Editing a nanobody against Rhizobium gluconokinase

The target is gluconokinase from an unclassified Rhizobium.

Target sequence: MTQSDASKPIAINVMGVSGCGKTTVAEALAVALDADFIEGDALHPAENVAKMSRGEPLTDEDRVGWLESIGRALDSNLAKGRSTVTTCSALKKKYREALRQHAPDLIFVFLDISRETSFERVSHRPGHFMPASLVDSQFATLERPQAPERHVRVDGTSPVEEIVENVLQRIRML

Starting nanobody, numbered sequentially rather than by an antibody scheme: EVQLVESGGGVVQPGGSLRLSCVASRIDFSRAYMAWYRQTPGNQRDWLATILPSGLTGYADSVKGRFTVSRDNAKNTVYLQMNSLRPEDTALYYCRDSPDEYWGQGTLVTVSS

All structures and effects on binding described here are computed predictions, not measurements.

The first variant puts phenylalanine in place of the binder's Tyr33 in CDR1, leucine in place of Thr57 in CDR2 and glutamine in place of Glu101 in CDR3. It ranks far worse than the start. Phenylalanine rests against the target's Thr24 and Val160 as tyrosine did, and position 57 still only grazes target Val31. The neutral glutamine, however, loses a salt bridge to target Arg125. That is a plausible cause, although the edits are not separated here. The start remains the running best.

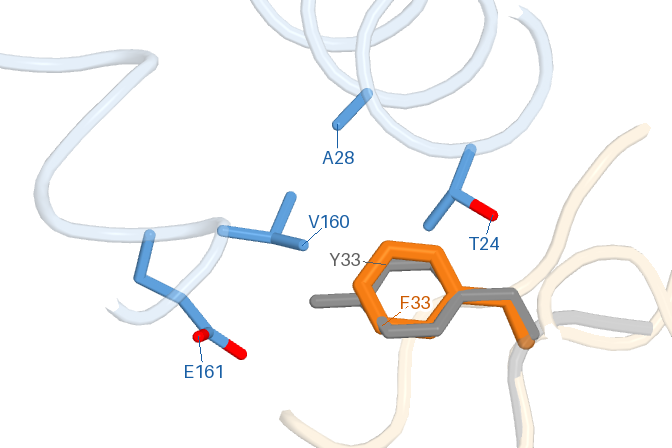
Phenylalanine (orange) in place of binder Tyr33 (gray), with target Thr24, Ala28, Val160 and Glu161 (blue). In every panel, a dashed line is a polar contact in that particular model; the text goes by what most predictions agree on, which may be fewer bonds.

With glycine in place of Glu101 as its only edit, the nanobody is expected to be a much weaker binder. The salt bridge to target Arg125 disappears, and glycine makes no lasting contact of its own. Glutamine and glycine both remove the negative charge, which suggests that it matters in the starting design, though glycine may also loosen the loop.

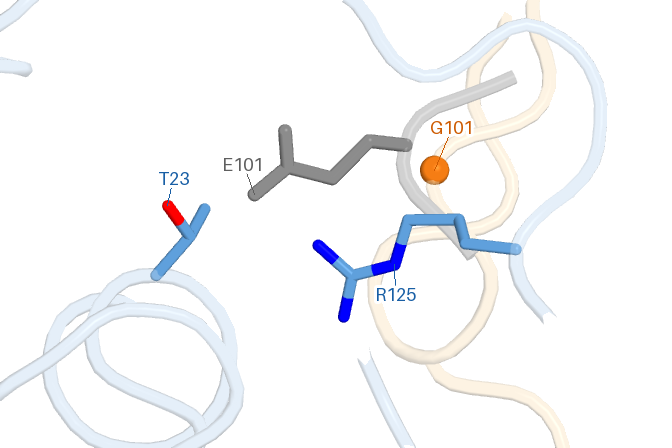
Glycine in place of binder Glu101, with target Thr23 and Arg125.

Leucine in place of Ser98, also in CDR3, ranks far worse. Serine forms a hydrogen bond to Glu27 on a target helix, whereas the leucine variant cannot be placed reliably on the target. A larger, greasy side chain probably suits this spot beside a carboxylate poorly.

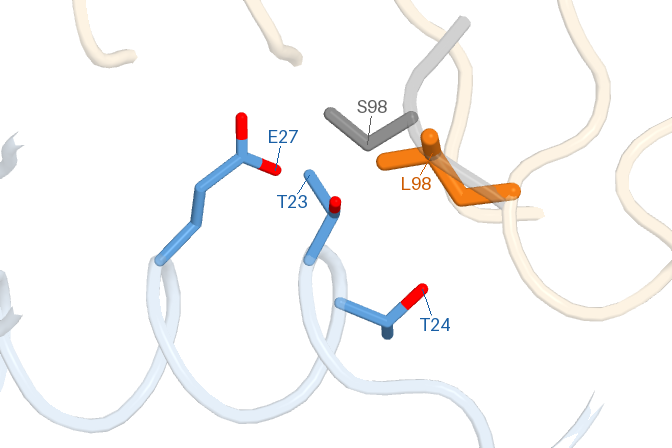
Leucine in place of binder Ser98, with target Thr23, Thr24 and Glu27.

The next variant has isoleucine in place of Ala35 in CDR1, with phenylalanine in place of Leu52 and leucine in place of Tyr59 in CDR2. A much weaker binder is expected. In the running best, Leu52 lies against the target's Ala28 and Val31, a small hydrophobic patch, while the other two residues only skim the target. The variant's binding position is uncertain, so its new contacts cannot be read. Extra bulk at 35 or 52 may crowd the helix.

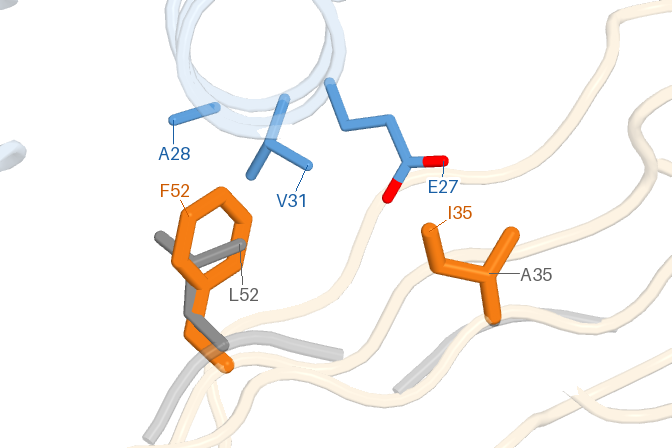
Phenylalanine in place of binder Leu52 and isoleucine in place of binder Ala35, overlaid on the earlier design's pose, with target Glu27, Ala28 and Val31.

Tyrosine in place of Leu56 in CDR2 ranks better, and this variant becomes the running best. Either side chain only brushes target Val31, so the local contacts do not explain the gain. Elsewhere, binder Trp47 now leans on target Glu27 and binder Pro99 on target Thr24, which may reflect a small shift in how the nanobody sits.

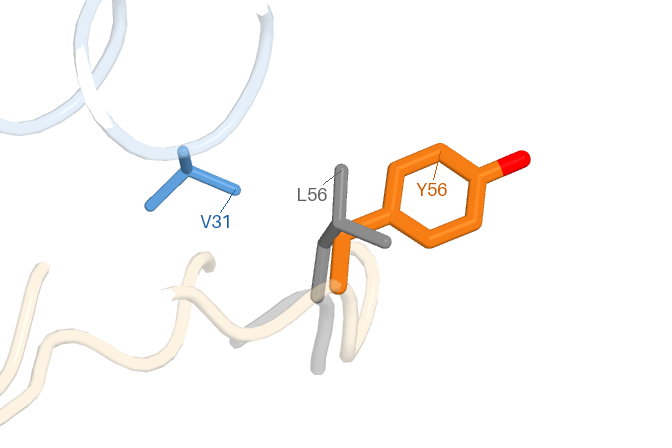
Tyrosine in place of binder Leu56, with target Val31.

From there, a variant puts leucine back in place of Tyr56 and, in CDR3, glutamate in place of Pro99 and tyrosine in place of Asp100. It is expected to be a stronger binder, and all three edits carry forward into the new running best. Where proline rested against target Thr24, the backbone of Glu99 forms a hydrogen bond to it. Proline lacks an amide hydrogen and restricts the backbone, so removing it may matter more than adding a charge. Position 100 trades a faint contact with target Pro126 for one with Arg125, position 56 still brushes target Val31, and binder Trp47 loses its contact with target Glu27. No single edit can be given the credit.

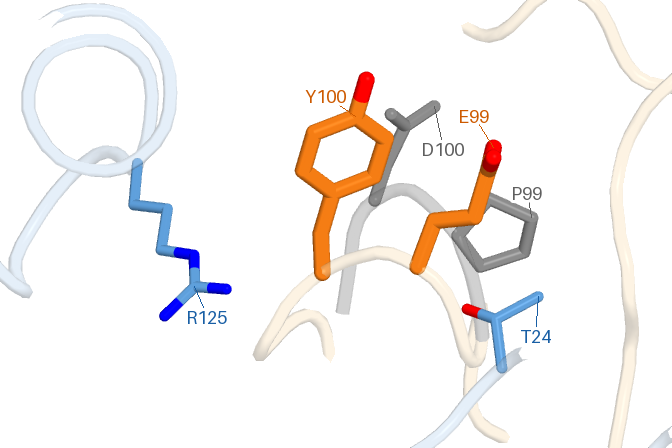
Glutamate in place of binder Pro99 and tyrosine in place of binder Asp100, with target Thr24 and Arg125.

Threonine in place of the binder's Ala35 ranks far worse than this running best. Alanine hardly reaches target Glu27, while threonine forms a hydrogen bond to it. Yet binder Thr50 loses its own bond to Glu27, binder Glu99 loses its backbone bond to target Thr24, and binder Tyr102 comes away from target Pro126. The new hydroxyl seems to disturb an existing network, so a gained bond has to be weighed against what it displaces.

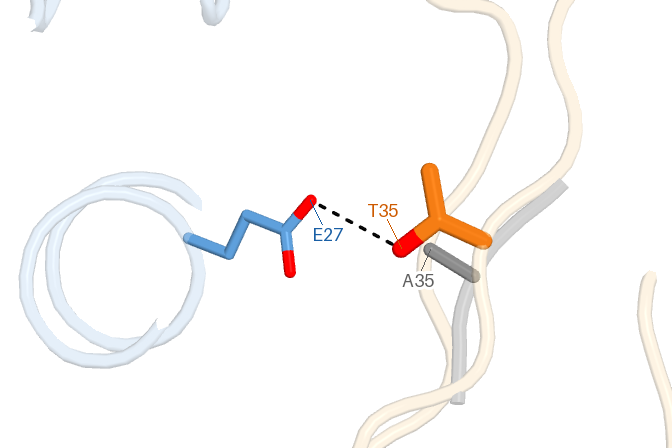
Threonine in place of binder Ala35, with target Glu27.

Phenylalanine in place of Leu52, lysine in place of Ser98 and histidine in place of Glu101 together are expected to give a much weaker binder. No dependable arrangement of the complex emerges. In the running best, Leu52 contacts target Val31, and Ser98 bonds to target Glu27 and, through its backbone, to target Thr24. Glu101 by now sits near the like-charged target Glu39 and no longer bridges to Arg125, so loss of that salt bridge cannot explain this result.

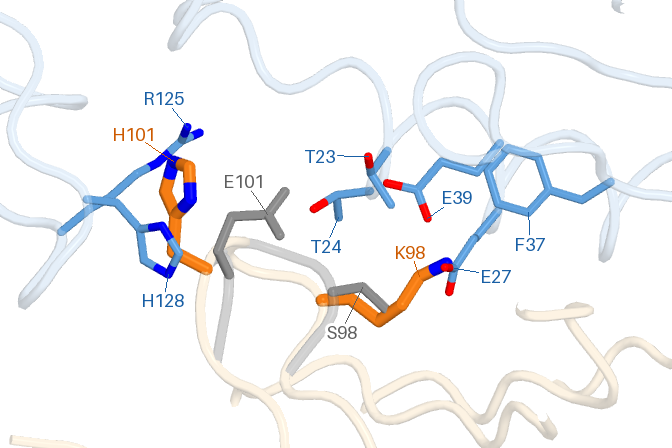
Lysine in place of binder Ser98 and histidine in place of binder Glu101, overlaid on the earlier design's pose, with target residues including Thr24, Glu27, Glu39 and Arg125.

Another variant carries isoleucine in place of Tyr33, phenylalanine in place of Leu52 and isoleucine in place of Thr57. It ranks far worse, and its placement is unresolved. Isoleucine may not cover target Thr24 and Val160 as the flat tyrosine ring does, or phenylalanine may fit poorly against target Val31, which Thr57 only grazes. Phenylalanine at 52 has appeared only alongside other edits, so its own cost is unknown.

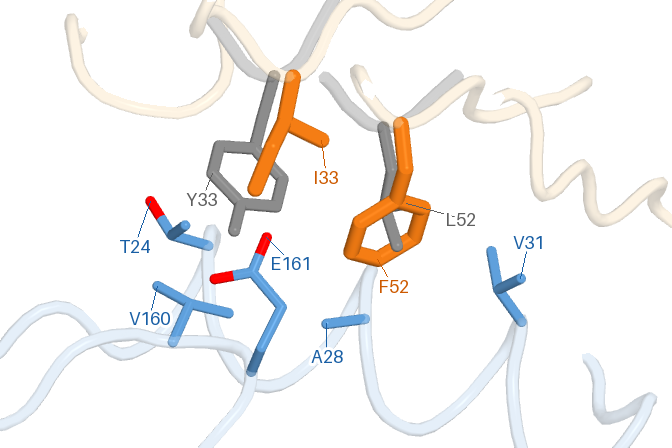
Isoleucine in place of binder Tyr33 and phenylalanine in place of binder Leu52, with target Thr24, Ala28, Val31, Val160 and Glu161.

With tyrosine in place of Thr50 in CDR2, threonine in place of Ser98 and serine in place of Glu99, the design ranks far worse. Thr50 normally bonds to target Glu27 and nestles against it and Val31, where a large ring may not fit. The other edits look milder, since threonine keeps a hydroxyl and position 99 bonds through its backbone. Without a trustworthy model of the complex, though, neither can be cleared.

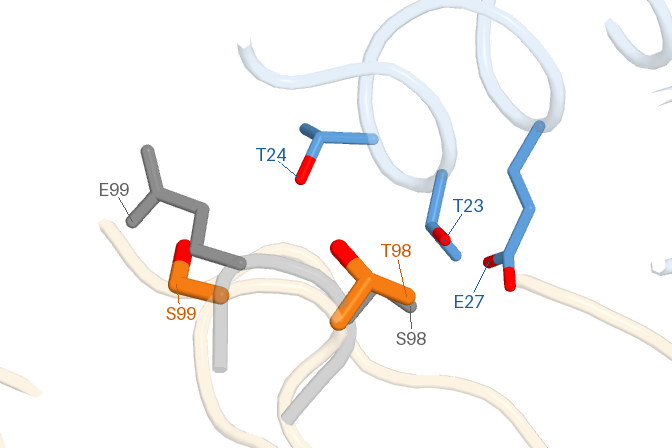
Threonine in place of binder Ser98 and serine in place of binder Glu99, overlaid on the earlier design's pose, with target Thr23, Thr24 and Glu27.

Arginine in place of Ser98, alone, is expected to make a much weaker binder. A positive charge might seem a natural partner for target Glu27, but serine's bonds to Glu27 and Thr24 give way to a complex with no settled geometry. As with leucine, the side chain is probably too large.

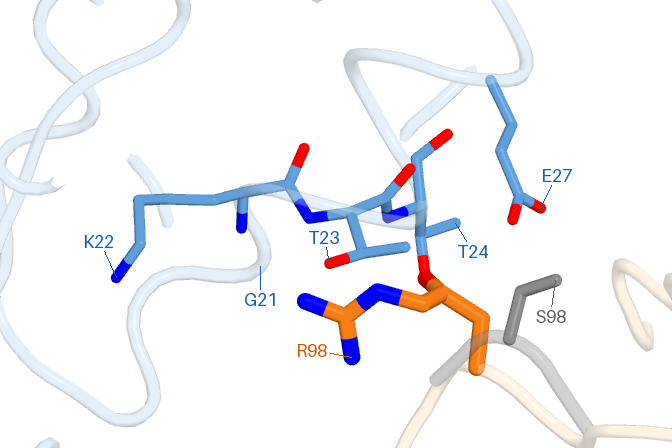
Arginine in place of binder Ser98, with target Gly21, Lys22, Thr23, Thr24 and Glu27.

A variant with lysine in place of Tyr59, histidine in place of Ser98 and tryptophan in place of Tyr100 ranks far worse. Its contacts are too uncertain to interpret. Beforehand, Tyr59 only skims the target's Ala35 and Asp36, and Tyr100 its Arg125, so suspicion falls mainly on replacing the hydrogen-bonded serine.

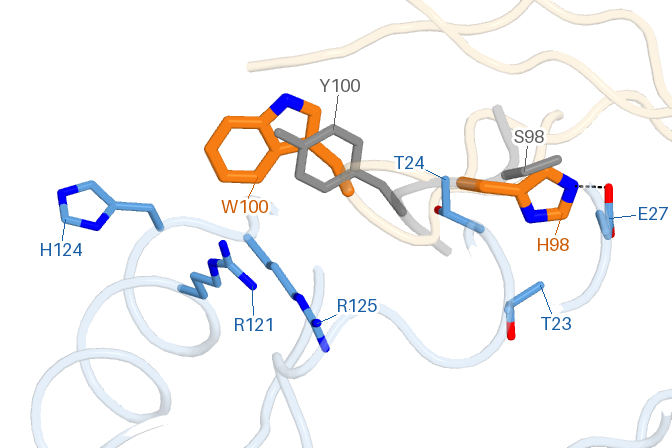
Histidine in place of binder Ser98 and tryptophan in place of binder Tyr100, with target residues including Thr24, Glu27, His124 and Arg125.

Next come lysine in place of Leu52, tyrosine in place of Gly58 in CDR2 and aspartate in place of Ser98. The result is expected to be a much weaker binder, with no clear position on the target. Each edit has a possible cost: lysine brings charge to the hydrophobic target Val31, tyrosine adds bulk where glycine just meets that residue, and aspartate sets a negative charge beside target Glu27.

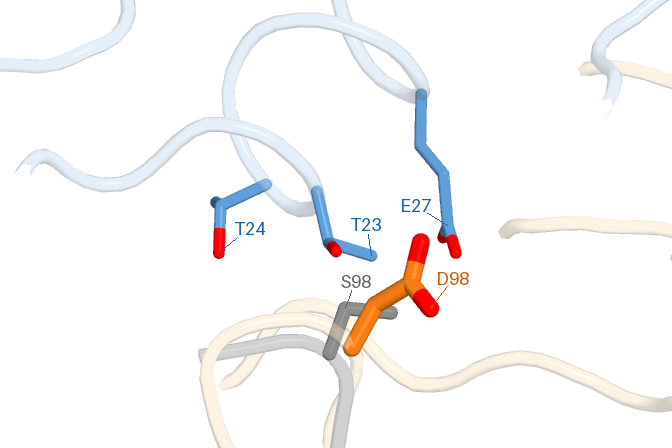
Aspartate in place of binder Ser98, overlaid on the earlier design's pose, with target Thr23, Thr24 and Glu27.

Combining histidine in place of Thr50, lysine in place of Glu99 and phenylalanine in place of Tyr102 in CDR3 ranks far worse. The modelled complex is again unreliable. In principle, lysine could keep the backbone bond to target Thr24 and phenylalanine the contact with target Pro126. Histidine, like tyrosine earlier, may be too big for the space beside target Glu27, but neither variant isolates position 50.

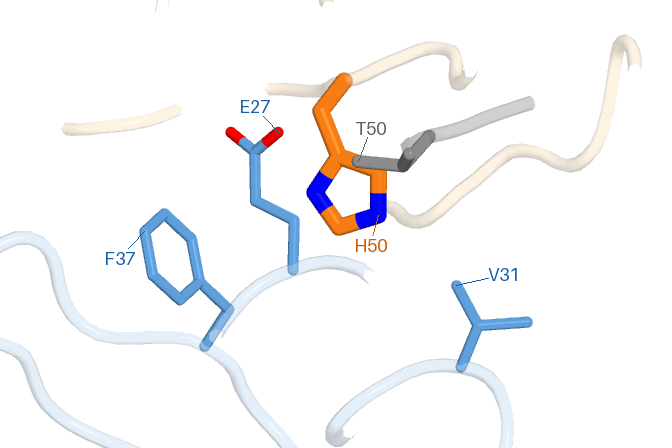
Histidine in place of binder Thr50, with target Glu27, Val31 and Phe37.

Lysine in place of Ser98, this time by itself, ranks far worse. The running best holds target Thr24 and Glu27 through this serine, while the variant finds no convincing fit. Every replacement tried here is larger than serine, which suggests a limit on space that a complementary charge cannot overcome.

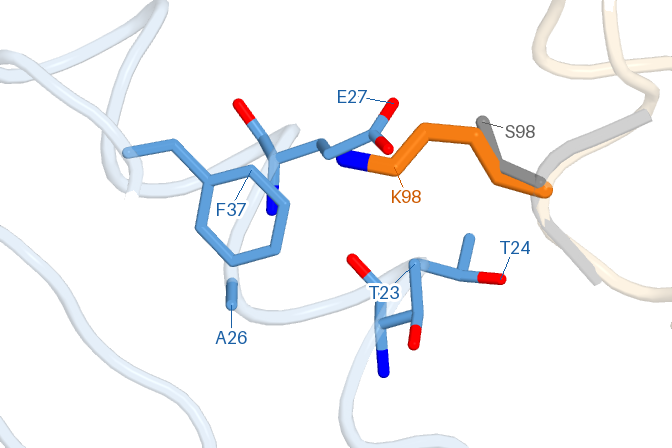
Lysine in place of binder Ser98, with target Thr23, Thr24, Ala26, Glu27 and Phe37.

The best design overall is the sixth variant, which ranks far better than the start. With Leu56 restored, it differs only by glutamate in place of Pro99 and tyrosine in place of Asp100, and its interface is predicted with confidence.

Final sequence: EVQLVESGGGVVQPGGSLRLSCVASRIDFSRAYMAWYRQTPGNQRDWLATILPSGLTGYADSVKGRFTVSRDNAKNTVYLQMNSLRPEDTALYYCRDSEYEYWGQGTLVTVSS

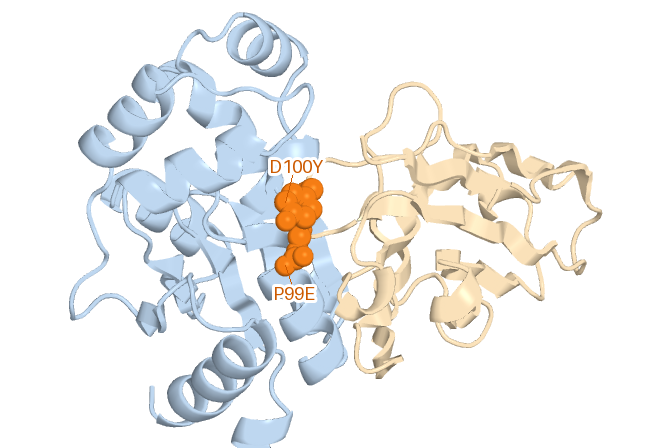
The final complex, with the target in pale blue, the binder in pale orange and the changed side chains, Glu99 and Tyr100, as orange spheres.

The predictions favor a binder that fits closely along the target helix bearing Thr24, Glu27 and Val31. Hydroxyl-bearing side chains at binder Tyr37, Thr50 and Ser98 bond to Glu27, while the backbone at 98 and 99 bonds to Thr24, with Glu99 and Tyr100 favored as a pair. The binder's aromatic Tyr33 covers target Thr24 and Val160, its aliphatic Leu52 meets Val31, and its Tyr102 rests on Pro126. Unedited binder residues complete the modelled interface: Gln44 lies against target Ala42 and Leu43, Trp47 against target Asp36 and Phe37, and Asp61, Lys64 and Arg96 form salt bridges with target Arg82, Asp34 and Glu39, respectively.

Most clearly, the predictions favor keeping the binder's small Ser98 and Ala35 over reaching for target Glu27 with a long positive side chain or an extra hydroxyl. They also favor glutamate over glycine at binder position 101, at least in the starting design. Less certainly, because the evidence comes from combined edits, they disfavor rings at binder position 50 and added bulk or charge at 52.